# Reshaping a nanobody against Gp48

Our target was Gp48, a protein from Enquatrovirus, and the sequence here may cover just one domain of it. The site spanned several helices and a stretch of strand, with many acidic side chains set beside lysines and tyrosines.

The target sequence: MNRITEEHIDSIIEGVYYFNMAKAVENEAVLIPEDHLKALSTTTVCALVLSNGFTITGKSACVDPNTFNEELGKKYAYEQAVDKVWELEGYLLKQNLHEKTQSQEMLKGFLQDDNCEGGGCKI

The starting nanobody, our binder: QLQLVESGGGLVQAGGSLRLSCTASGSFARMGWFRQGPGKEREFVAYIYWASGSTYYADSVKGRFTISRDNAKNTLYLQMNSLKSEDTAVYYCAAQGLYAPRFNVWGKGTRVTVSS

The predicted pose of the binder on its target:
Amino acid sequence: MNRITEEHIDSIIEGVYYFNMAKAVENEAVLIPEDHLKALSTTTVCALVLSNGFTITGKSACVDPNTFNEELGKKYAYEQAVDKVWELEGYLLKQNLHEKTQSQEMLKGFLQDDNCEGGGCKI
Amino acid sequence: QLQLVESGGGLVQAGGSLRLSCTASGSFARMGWFRQGPGKEREFVAYIYWASGSTYYADSVKGRFTISRDNAKNTLYLQMNSLKSEDTAVYYCAAQGLYAPRFNVWGKGTRVTVSS
Repeated sequence: MNRITEEHIDSIIEGVYYFNMAKAVENEAVLIPEDHLKALSTTTVCALVLSNGFTITGKSACVDPNTFNEELGKKYAYEQAVDKVWELEGYLLKQNLHEKTQSQEMLKGFLQDDNCEGGGCKI
Repeated sequence: QLQLVESGGGLVQAGGSLRLSCTASGSFARMGWFRQGPGKEREFVAYIYWASGSTYYADSVKGRFTISRDNAKNTLYLQMNSLKSEDTAVYYCAAQGLYAPRFNVWGKGTRVTVSS
């Protein structure tokens, strides 16, 4: 693979999940200040599960609770999460190409040292 | 229930333009256009992330096609300019539901024929 394609990104996402941050915190904490709970109530988190078991999160927050739209929050959180998948896959591709180049340079060195005939090497 | 209805296909001469529309009923993370030409596999054309409006295009259509949306009408558009005979295909509107990992809802398709 010489570039990241949309087909590849789609192939590695296996699950898409959402939760509200206030609801998640309420499940884990006993005492939460009311103003903290209100601030958390407009934060939507998207969790992606990738085919290799890696998980990625994205989030969105609405500044005004009165205009909070849960559906829109999910859309923005999803987009942030997928952007992170693209960045990670870009890094992985770059690393794989780097390792391929290192293997090719090692092979060139081997061929130059061991496979030269008549005082010249052809590649 | 996410449902998609395409329109705007037809016959056009090479070099001409068409605009496709697709109206969605429901909620989704992305919408896009795919196409299937005679004797070919279905291929990606363009898509748009619905919240941000970020767009992506296949190399074969960059600079000639423009994808856009109207949030108020829940409608996706594809403006196709400088059409070539190679653009002849059935064009499918597609959407990715909020909980789906990829495009999972498809329209019935609208035929575009580009004559020389």

Residues are numbered sequentially along each chain, not by an antibody scheme. Nothing here was measured: every structure and every outcome was computed. A script chose the replacements, and each trial was built on, and compared with, the best design so far.

## Trial 1: Y99->L

Let's begin in the binder's third binding loop, CDR3. Leucine replaced Y99, which lay against target Y18 and hydrogen-bonded to target K74. The variant ranked far worse, and the model could not place it reliably. Lost tyrosine contacts may have mattered, or leucine itself may have suited this loop poorly.

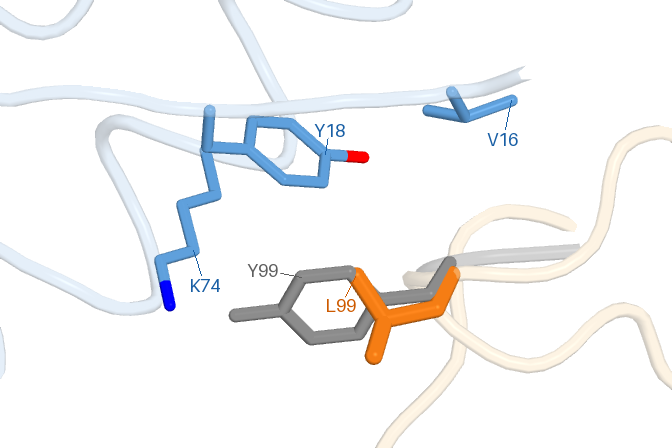
Y99->L near target V16, Y18 and K74, with the old side chain in gray, the new one in orange and target residues in blue. Each close-up shows one of several predicted models, with close polar atoms joined by dashes; the text counts only contacts that most of the models share.

## Trial 2: R30->N/A51->H

Binder R30, in CDR1, formed a salt bridge with target D10. Binder A51, in CDR2, nestled against target K75 and Y76, with a backbone hydrogen bond to E79. Replacing both made binding far less likely, by the model, and left no trustworthy pose. Lost charge and added bulk were both plausible causes.

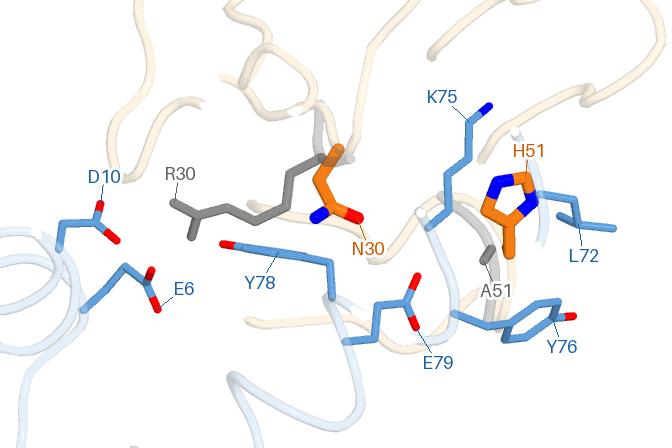
R30->N/A51->H laid onto the earlier design's pose, with target E6, D10, K75, Y76 and E79.

## Trial 3: Y56->R

Binder Y56, just past CDR2, had no lasting contact with the target. Arginine there came out ahead in the prediction and was carried forward. It rested against target E6 and W86 and formed a salt bridge with E6, which binder F44 now touched too. A long, positive side chain apparently suited this acidic edge.

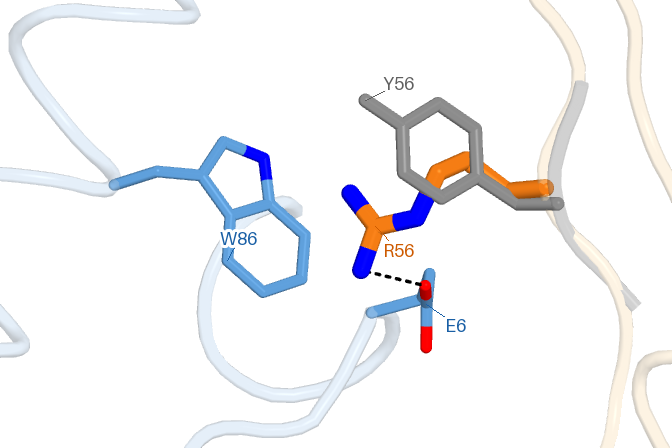
Y56->R with target E6 and W86.

## Trial 4: A100->G

In CDR3, binder A100 only grazed target V16. What would removing its methyl group do? It was predicted to weaken binding greatly, and no dependable pose emerged. The contacts did not explain this, though glycine may have made the loop too flexible.

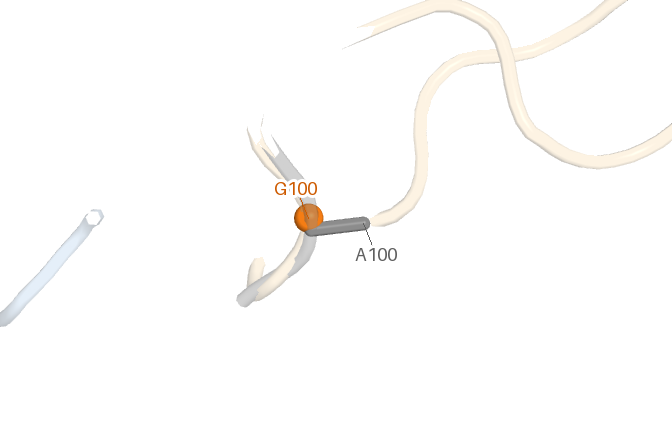
A100->G, with no target residue close enough to be drawn.

## Trial 5: A51->R/P101->H

Binder A51 sat against target K75 and Y76, with backbone hydrogen bonds to Y76 and E79, while P101 in CDR3 lay on the target's strand at I13 and E14. The pair of replacements ranked far worse, leaving the binder's placement uncertain. Arginine may have been too large, or histidine may have cost the loop proline's rigidity.

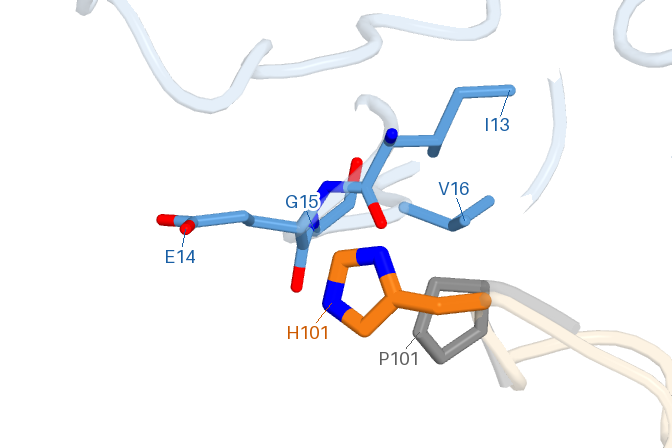
P101->H laid onto the earlier design's pose, with target I13, E14, G15 and V16.

## Trial 6: A29->L/Y49->W

Here two side chains grew: binder A29 in CDR1, which touched target Y78, and binder Y49 in CDR2, which touched target Y78 and E79. The modelled interface improved, and both replacements were kept. Besides holding those contacts, L29 reached target K75 and W49 reached target V82. Binder R30 added a salt bridge to target E6, and binder Q96 settled against target Y78. Fuller packing along this helix probably helped, though neither replacement could be credited alone.

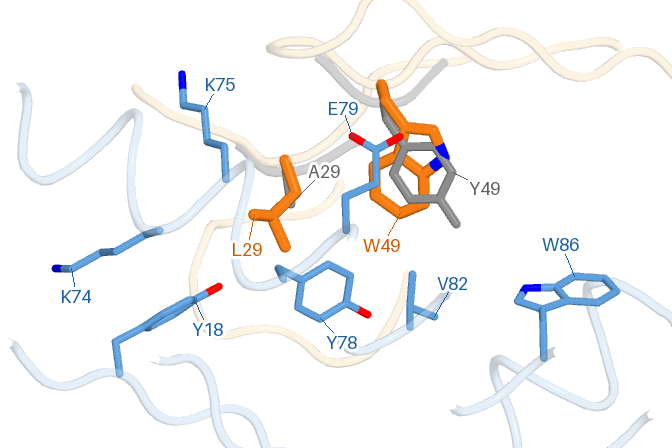
A29->L/Y49->W with target residues including K75, Y78, E79 and V82.

## Trial 7: F28->D/R102->Y

Binder F28 in CDR1 only brushed target K75. R102 in CDR3 lay against target D10 and hydrogen-bonded to the target backbone at D10 and I13. This variant came out behind in the prediction. D28 remained peripheral, while Y102 still touched D10 but made neither hydrogen bond. Arginine is a good donor to backbone carbonyls, so its loss seemed the likelier cause.

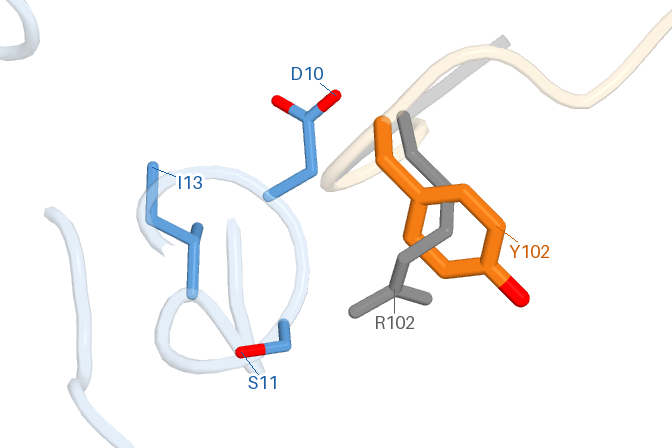
R102->Y with target D10, S11 and I13.

## Trial 8: S27->K

Binder S27, in CDR1, hydrogen-bonded to target E71. Lysine in its place was predicted to weaken binding. It leaned on E71, but with no hydrogen bond or salt bridge. Opposite charges need the right geometry, and the short serine probably fitted this spot better.

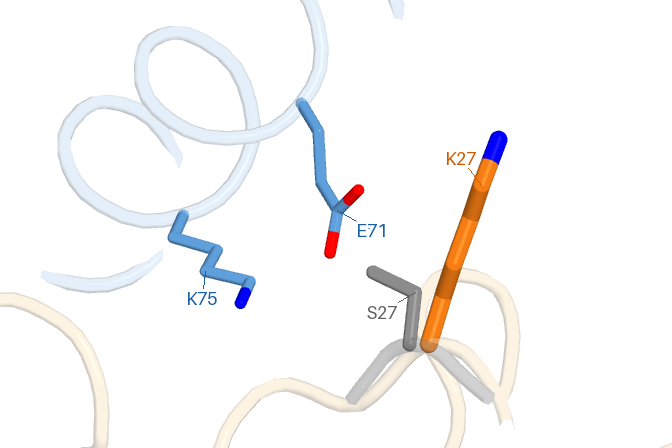
S27->K with target E71 and K75.

## Trial 9: R30->Q

By now binder R30 formed salt bridges with target E6 and D10. Glutamine, polar but neutral, ranked far worse, and the model found no convincing arrangement of the complex. Because this replacement came alone, it pointed to the arginine itself, probably its charge and reach toward those acids.

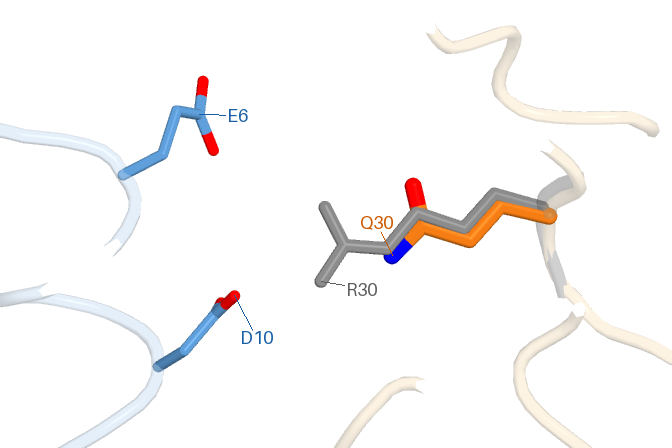
R30->Q laid onto the earlier design's pose, with target E6 and D10.

## Trial 10: A51->F

Phenylalanine replaced binder A51, which was tucked against target K75 and Y76 with a backbone hydrogen bond to Y76. The variant was far less likely to bind, by the model, and could not be placed with confidence. Presumably a space that held a methyl group had no room for a ring.

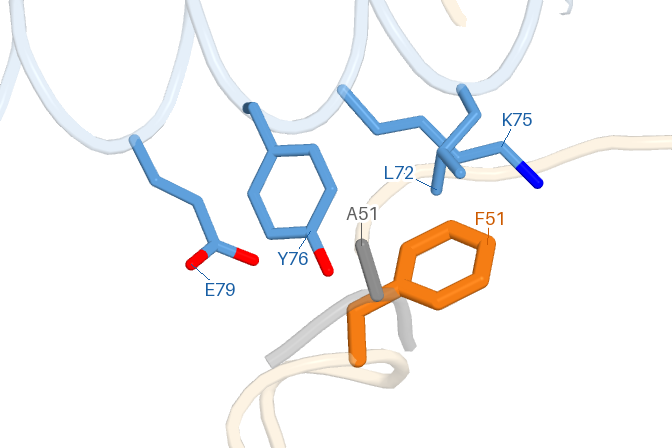
A51->F with target L72, K75, Y76 and E79.

## Trial 11: A51->Y/Q96->I

The same alanine beside target K75 and Y76 became tyrosine, while isoleucine replaced binder Q96, a CDR3 residue that touched and hydrogen-bonded to target Y78. The result came out far behind in the prediction, again without a reliable pose. Crowding would fit every replacement tried at position 51, although isoleucine also lacked glutamine's hydrogen-bonding side chain.

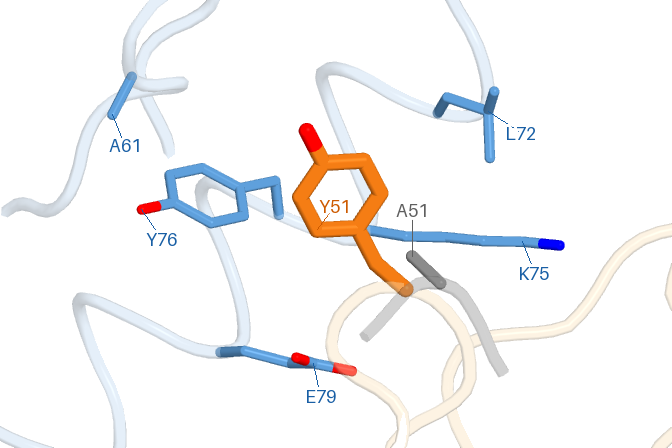
A51->Y with target A61, L72, K75, Y76 and E79.

## Trial 12: L29->N/L98->P

Binder L29 lay against target K75 and Y78. L98 in CDR3 also touched K75 and made a backbone hydrogen bond to target Y18. With both leucines replaced, the modelled interface deteriorated sharply. N29 stayed on Y78 and hydrogen-bonded to Y18, and P98 kept the backbone bond, but neither covered K75. Binder R30 and R56 also lost their salt bridges to target E6. Uncovering the lysine's hydrocarbon stem may have been part of the cost.

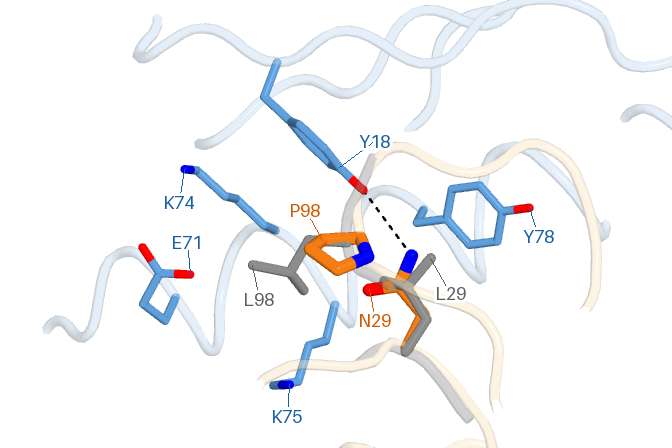
L29->N/L98->P with target Y18, E71, K74, K75 and Y78.

## Trial 13: F28->Y/Q96->S

Binder F28 hardly reached target K75, whereas binder Q96 rested on target Y78 and hydrogen-bonded to it. This combination ranked worse. Y28 stayed marginal and S96 had no stable contact. Binder S27 gained a hydrogen bond to target K75, but binder R102 lost its bonds to the target backbone. Serine was probably too short for Y78, though its effect was not isolated.

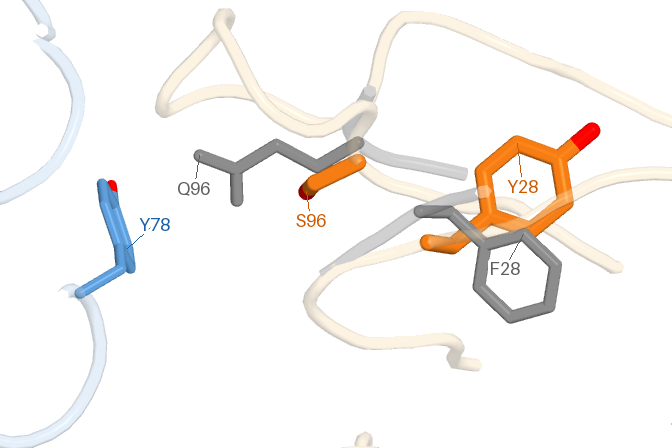
F28->Y/Q96->S with target Y78.

## Trial 14: W49->F/Y99->G

Here two side chains shrank. Binder W49 covered target Y78, E79 and V82, and binder Y99 touched target Y18 and hydrogen-bonded to K74. Together the replacements were predicted to strengthen binding, and both were carried forward.

F49 kept Y78 and E79, while G99 merely skimmed target V16. Elsewhere, binder R56 gained a salt bridge to target D83, and binder P101 met target E14. Binder R30 exchanged its bridge to target E6 for contact with Y78, against which binder Q96 no longer rested. So the tyrosine at 99 was dispensable, at least alongside F49. Perhaps glycine let the loop settle in a way leucine had not.

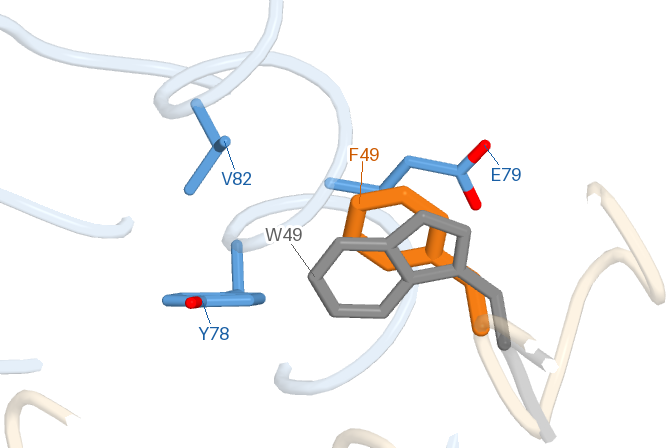
W49->F with target Y78, E79 and V82.

## Trial 15: R102->H/F103->W

In CDR3, binder R102 lay on target D10 and bonded to the backbone of D10 and I13, while its neighbour F103 scarcely met D10. The variant was less likely to bind, by the model. Yet H102 kept those contacts and added a hydrogen bond to D10, W103 bonded to target E6, and binder F44 made a backbone bond to target E7. Binder R30 regained E6 but left target Y78. The cost may have come from binder Y47 and R56, which lost their hydrogen bond and salt bridge, respectively, to E6.

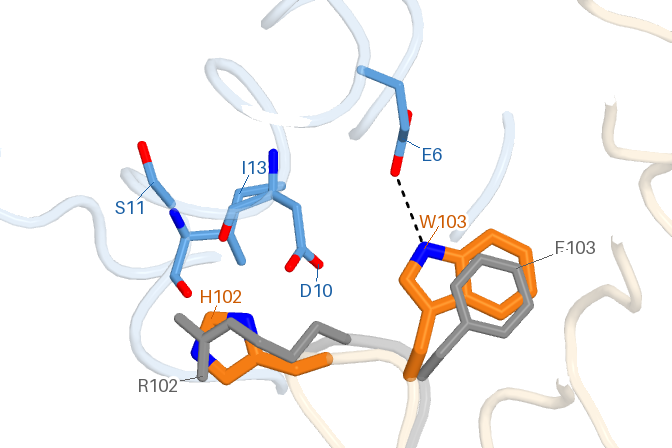
R102->H/F103->W with target E6, D10, S11 and I13.

## Trial 16: Y47->T/S52->F

Binder Y47, just before CDR2, touched and hydrogen-bonded to target E6. Within that loop, S52 hydrogen-bonded to target E79. Replacing them was predicted to weaken binding greatly. F52 lay against target Y76 and E79, with a backbone bond to E79, but T47 hardly reached E6. Binder R56 lost its bridge to E6 as binder R30 gained one, and binder A51 lost its backbone bond to Y76. The new packing apparently could not offset these losses.

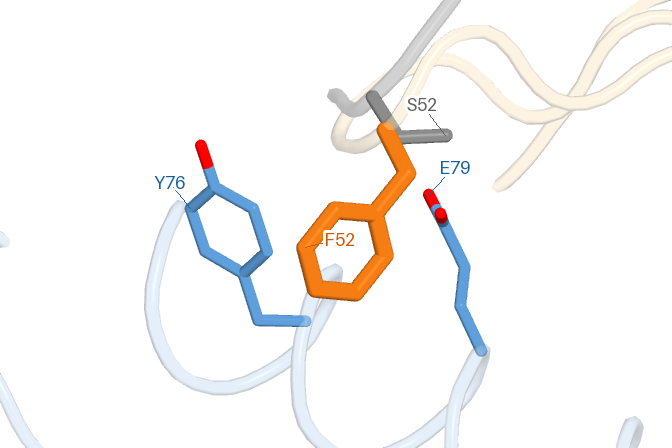
S52->F with target Y76 and E79.

## Trial 17: R30->K/S54->E

Binder R30 bridged to target D10 and leaned on Y78, while S54 in CDR2 only grazed target E79. The modelled interface deteriorated badly with this pair. K30, though still positive, made only glancing contact with D10 and Y78. E54 sat close to target D83, and binder R56 lost its salt bridges to target E6 and D83. Lysine's shorter reach and repulsion between the acids may both have contributed.

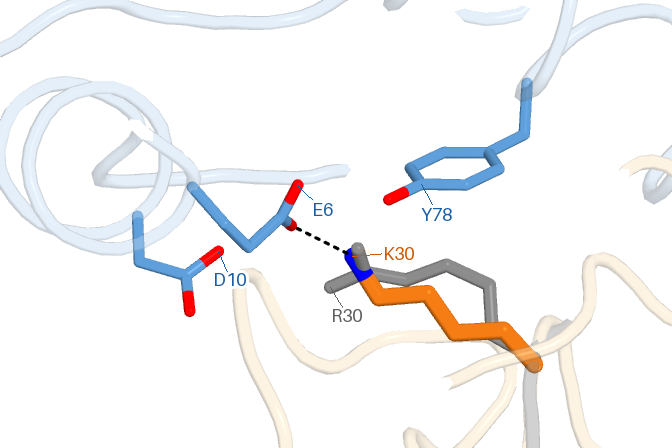
R30->K with target E6, D10 and Y78.

## Trial 18: R30->Y/P101->F

Aromatic rings replaced binder R30, the partner of target D10 and Y78, and binder P101, which sat on target I13 and E14. The variant ranked far worse and had no credible pose. Losing the arginine fitted the other results at position 30, although phenylalanine may also have crowded the target's strand.

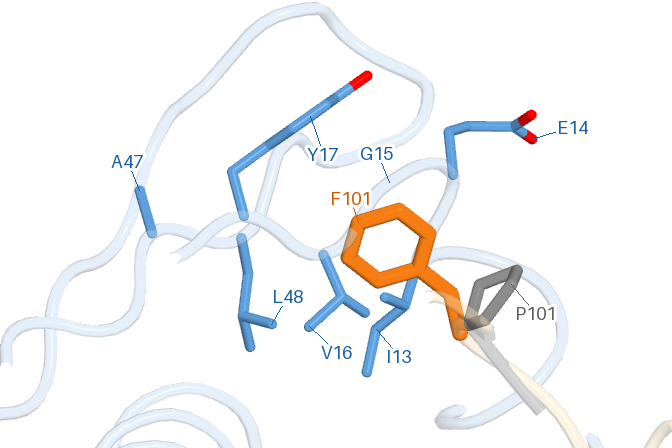
P101->F laid onto the earlier design's pose, with target residues including I13, E14, G15 and V16.

## Trial 19: S27->R/L29->I

In CDR1, binder S27 hydrogen-bonded to target E71 and K75, and binder L29 lay against target K75 and Y78. These replacements came out far behind in the prediction. R27 formed a salt bridge with E71 and I29 kept Y78, but both lost K75. Binder R30 also left Y78, while binder F49 reached target V82. The new salt bridge seemed a poor trade for the close fit around K75.

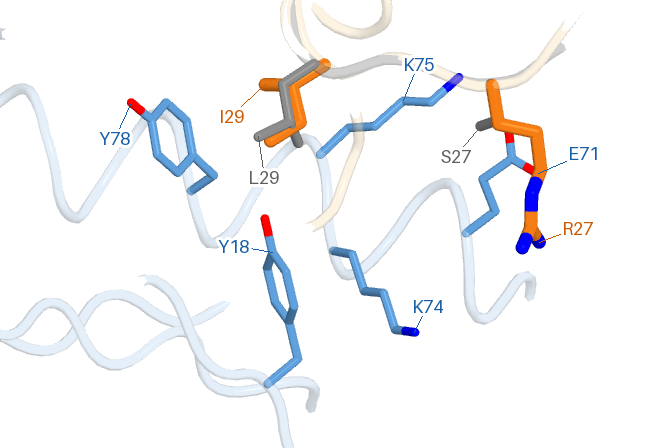
S27->R/L29->I with target Y18, E71, K74, K75 and Y78.

## The final design: A29->L/Y49->F/Y56->R/Y99->G

The best design overall came from trial 14. It ranked far better than the start, and its predicted interface was moderately confident.

Its sequence: QLQLVESGGGLVQAGGSLRLSCTASGSFLRMGWFRQGPGKEREFVAYIFWASGSTRYADSVKGRFTISRDNAKNTLYLQMNSLKSEDTAVYYCAAQGLGAPRFNVWGKGTRVTVSS

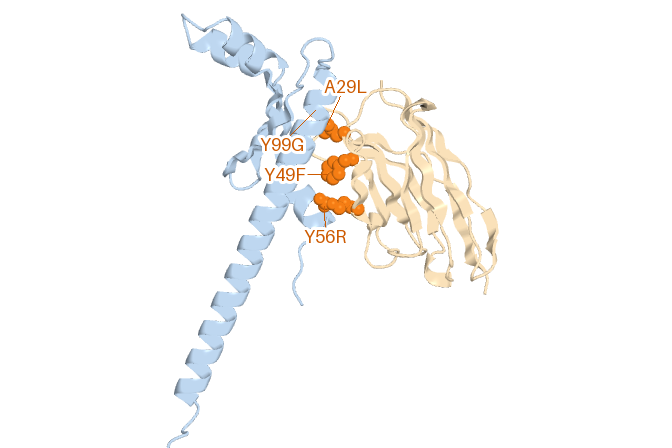
The whole final complex, with the target in pale blue, the binder in pale orange and the side chains that differ from the start as orange spheres.

So what did this target want? The predictions favored arginines facing its acids: binder R30 at target D10, and binder R56 at target E6 and D83. Binder R102 served by donating hydrogen bonds to the target backbone, while binder D59 paired with target R3.

Around target K75 and Y78, they favored close packing from binder leucines at 29 and 98, an aromatic ring at 49 and a small alanine at 51. Hydrogen bonds came from binder S27, Y47, S52 and Q96. In CDR3, the favored design kept A100 and P101, with glycine at 99 tested only alongside F49.

The predictions argued against replacing binder R30, adding bulk at 51, or placing long positive side chains at 27, leucine at 99 or glycine at 100. More tentatively, they also argued against an acid at binder position 54, next to target D83.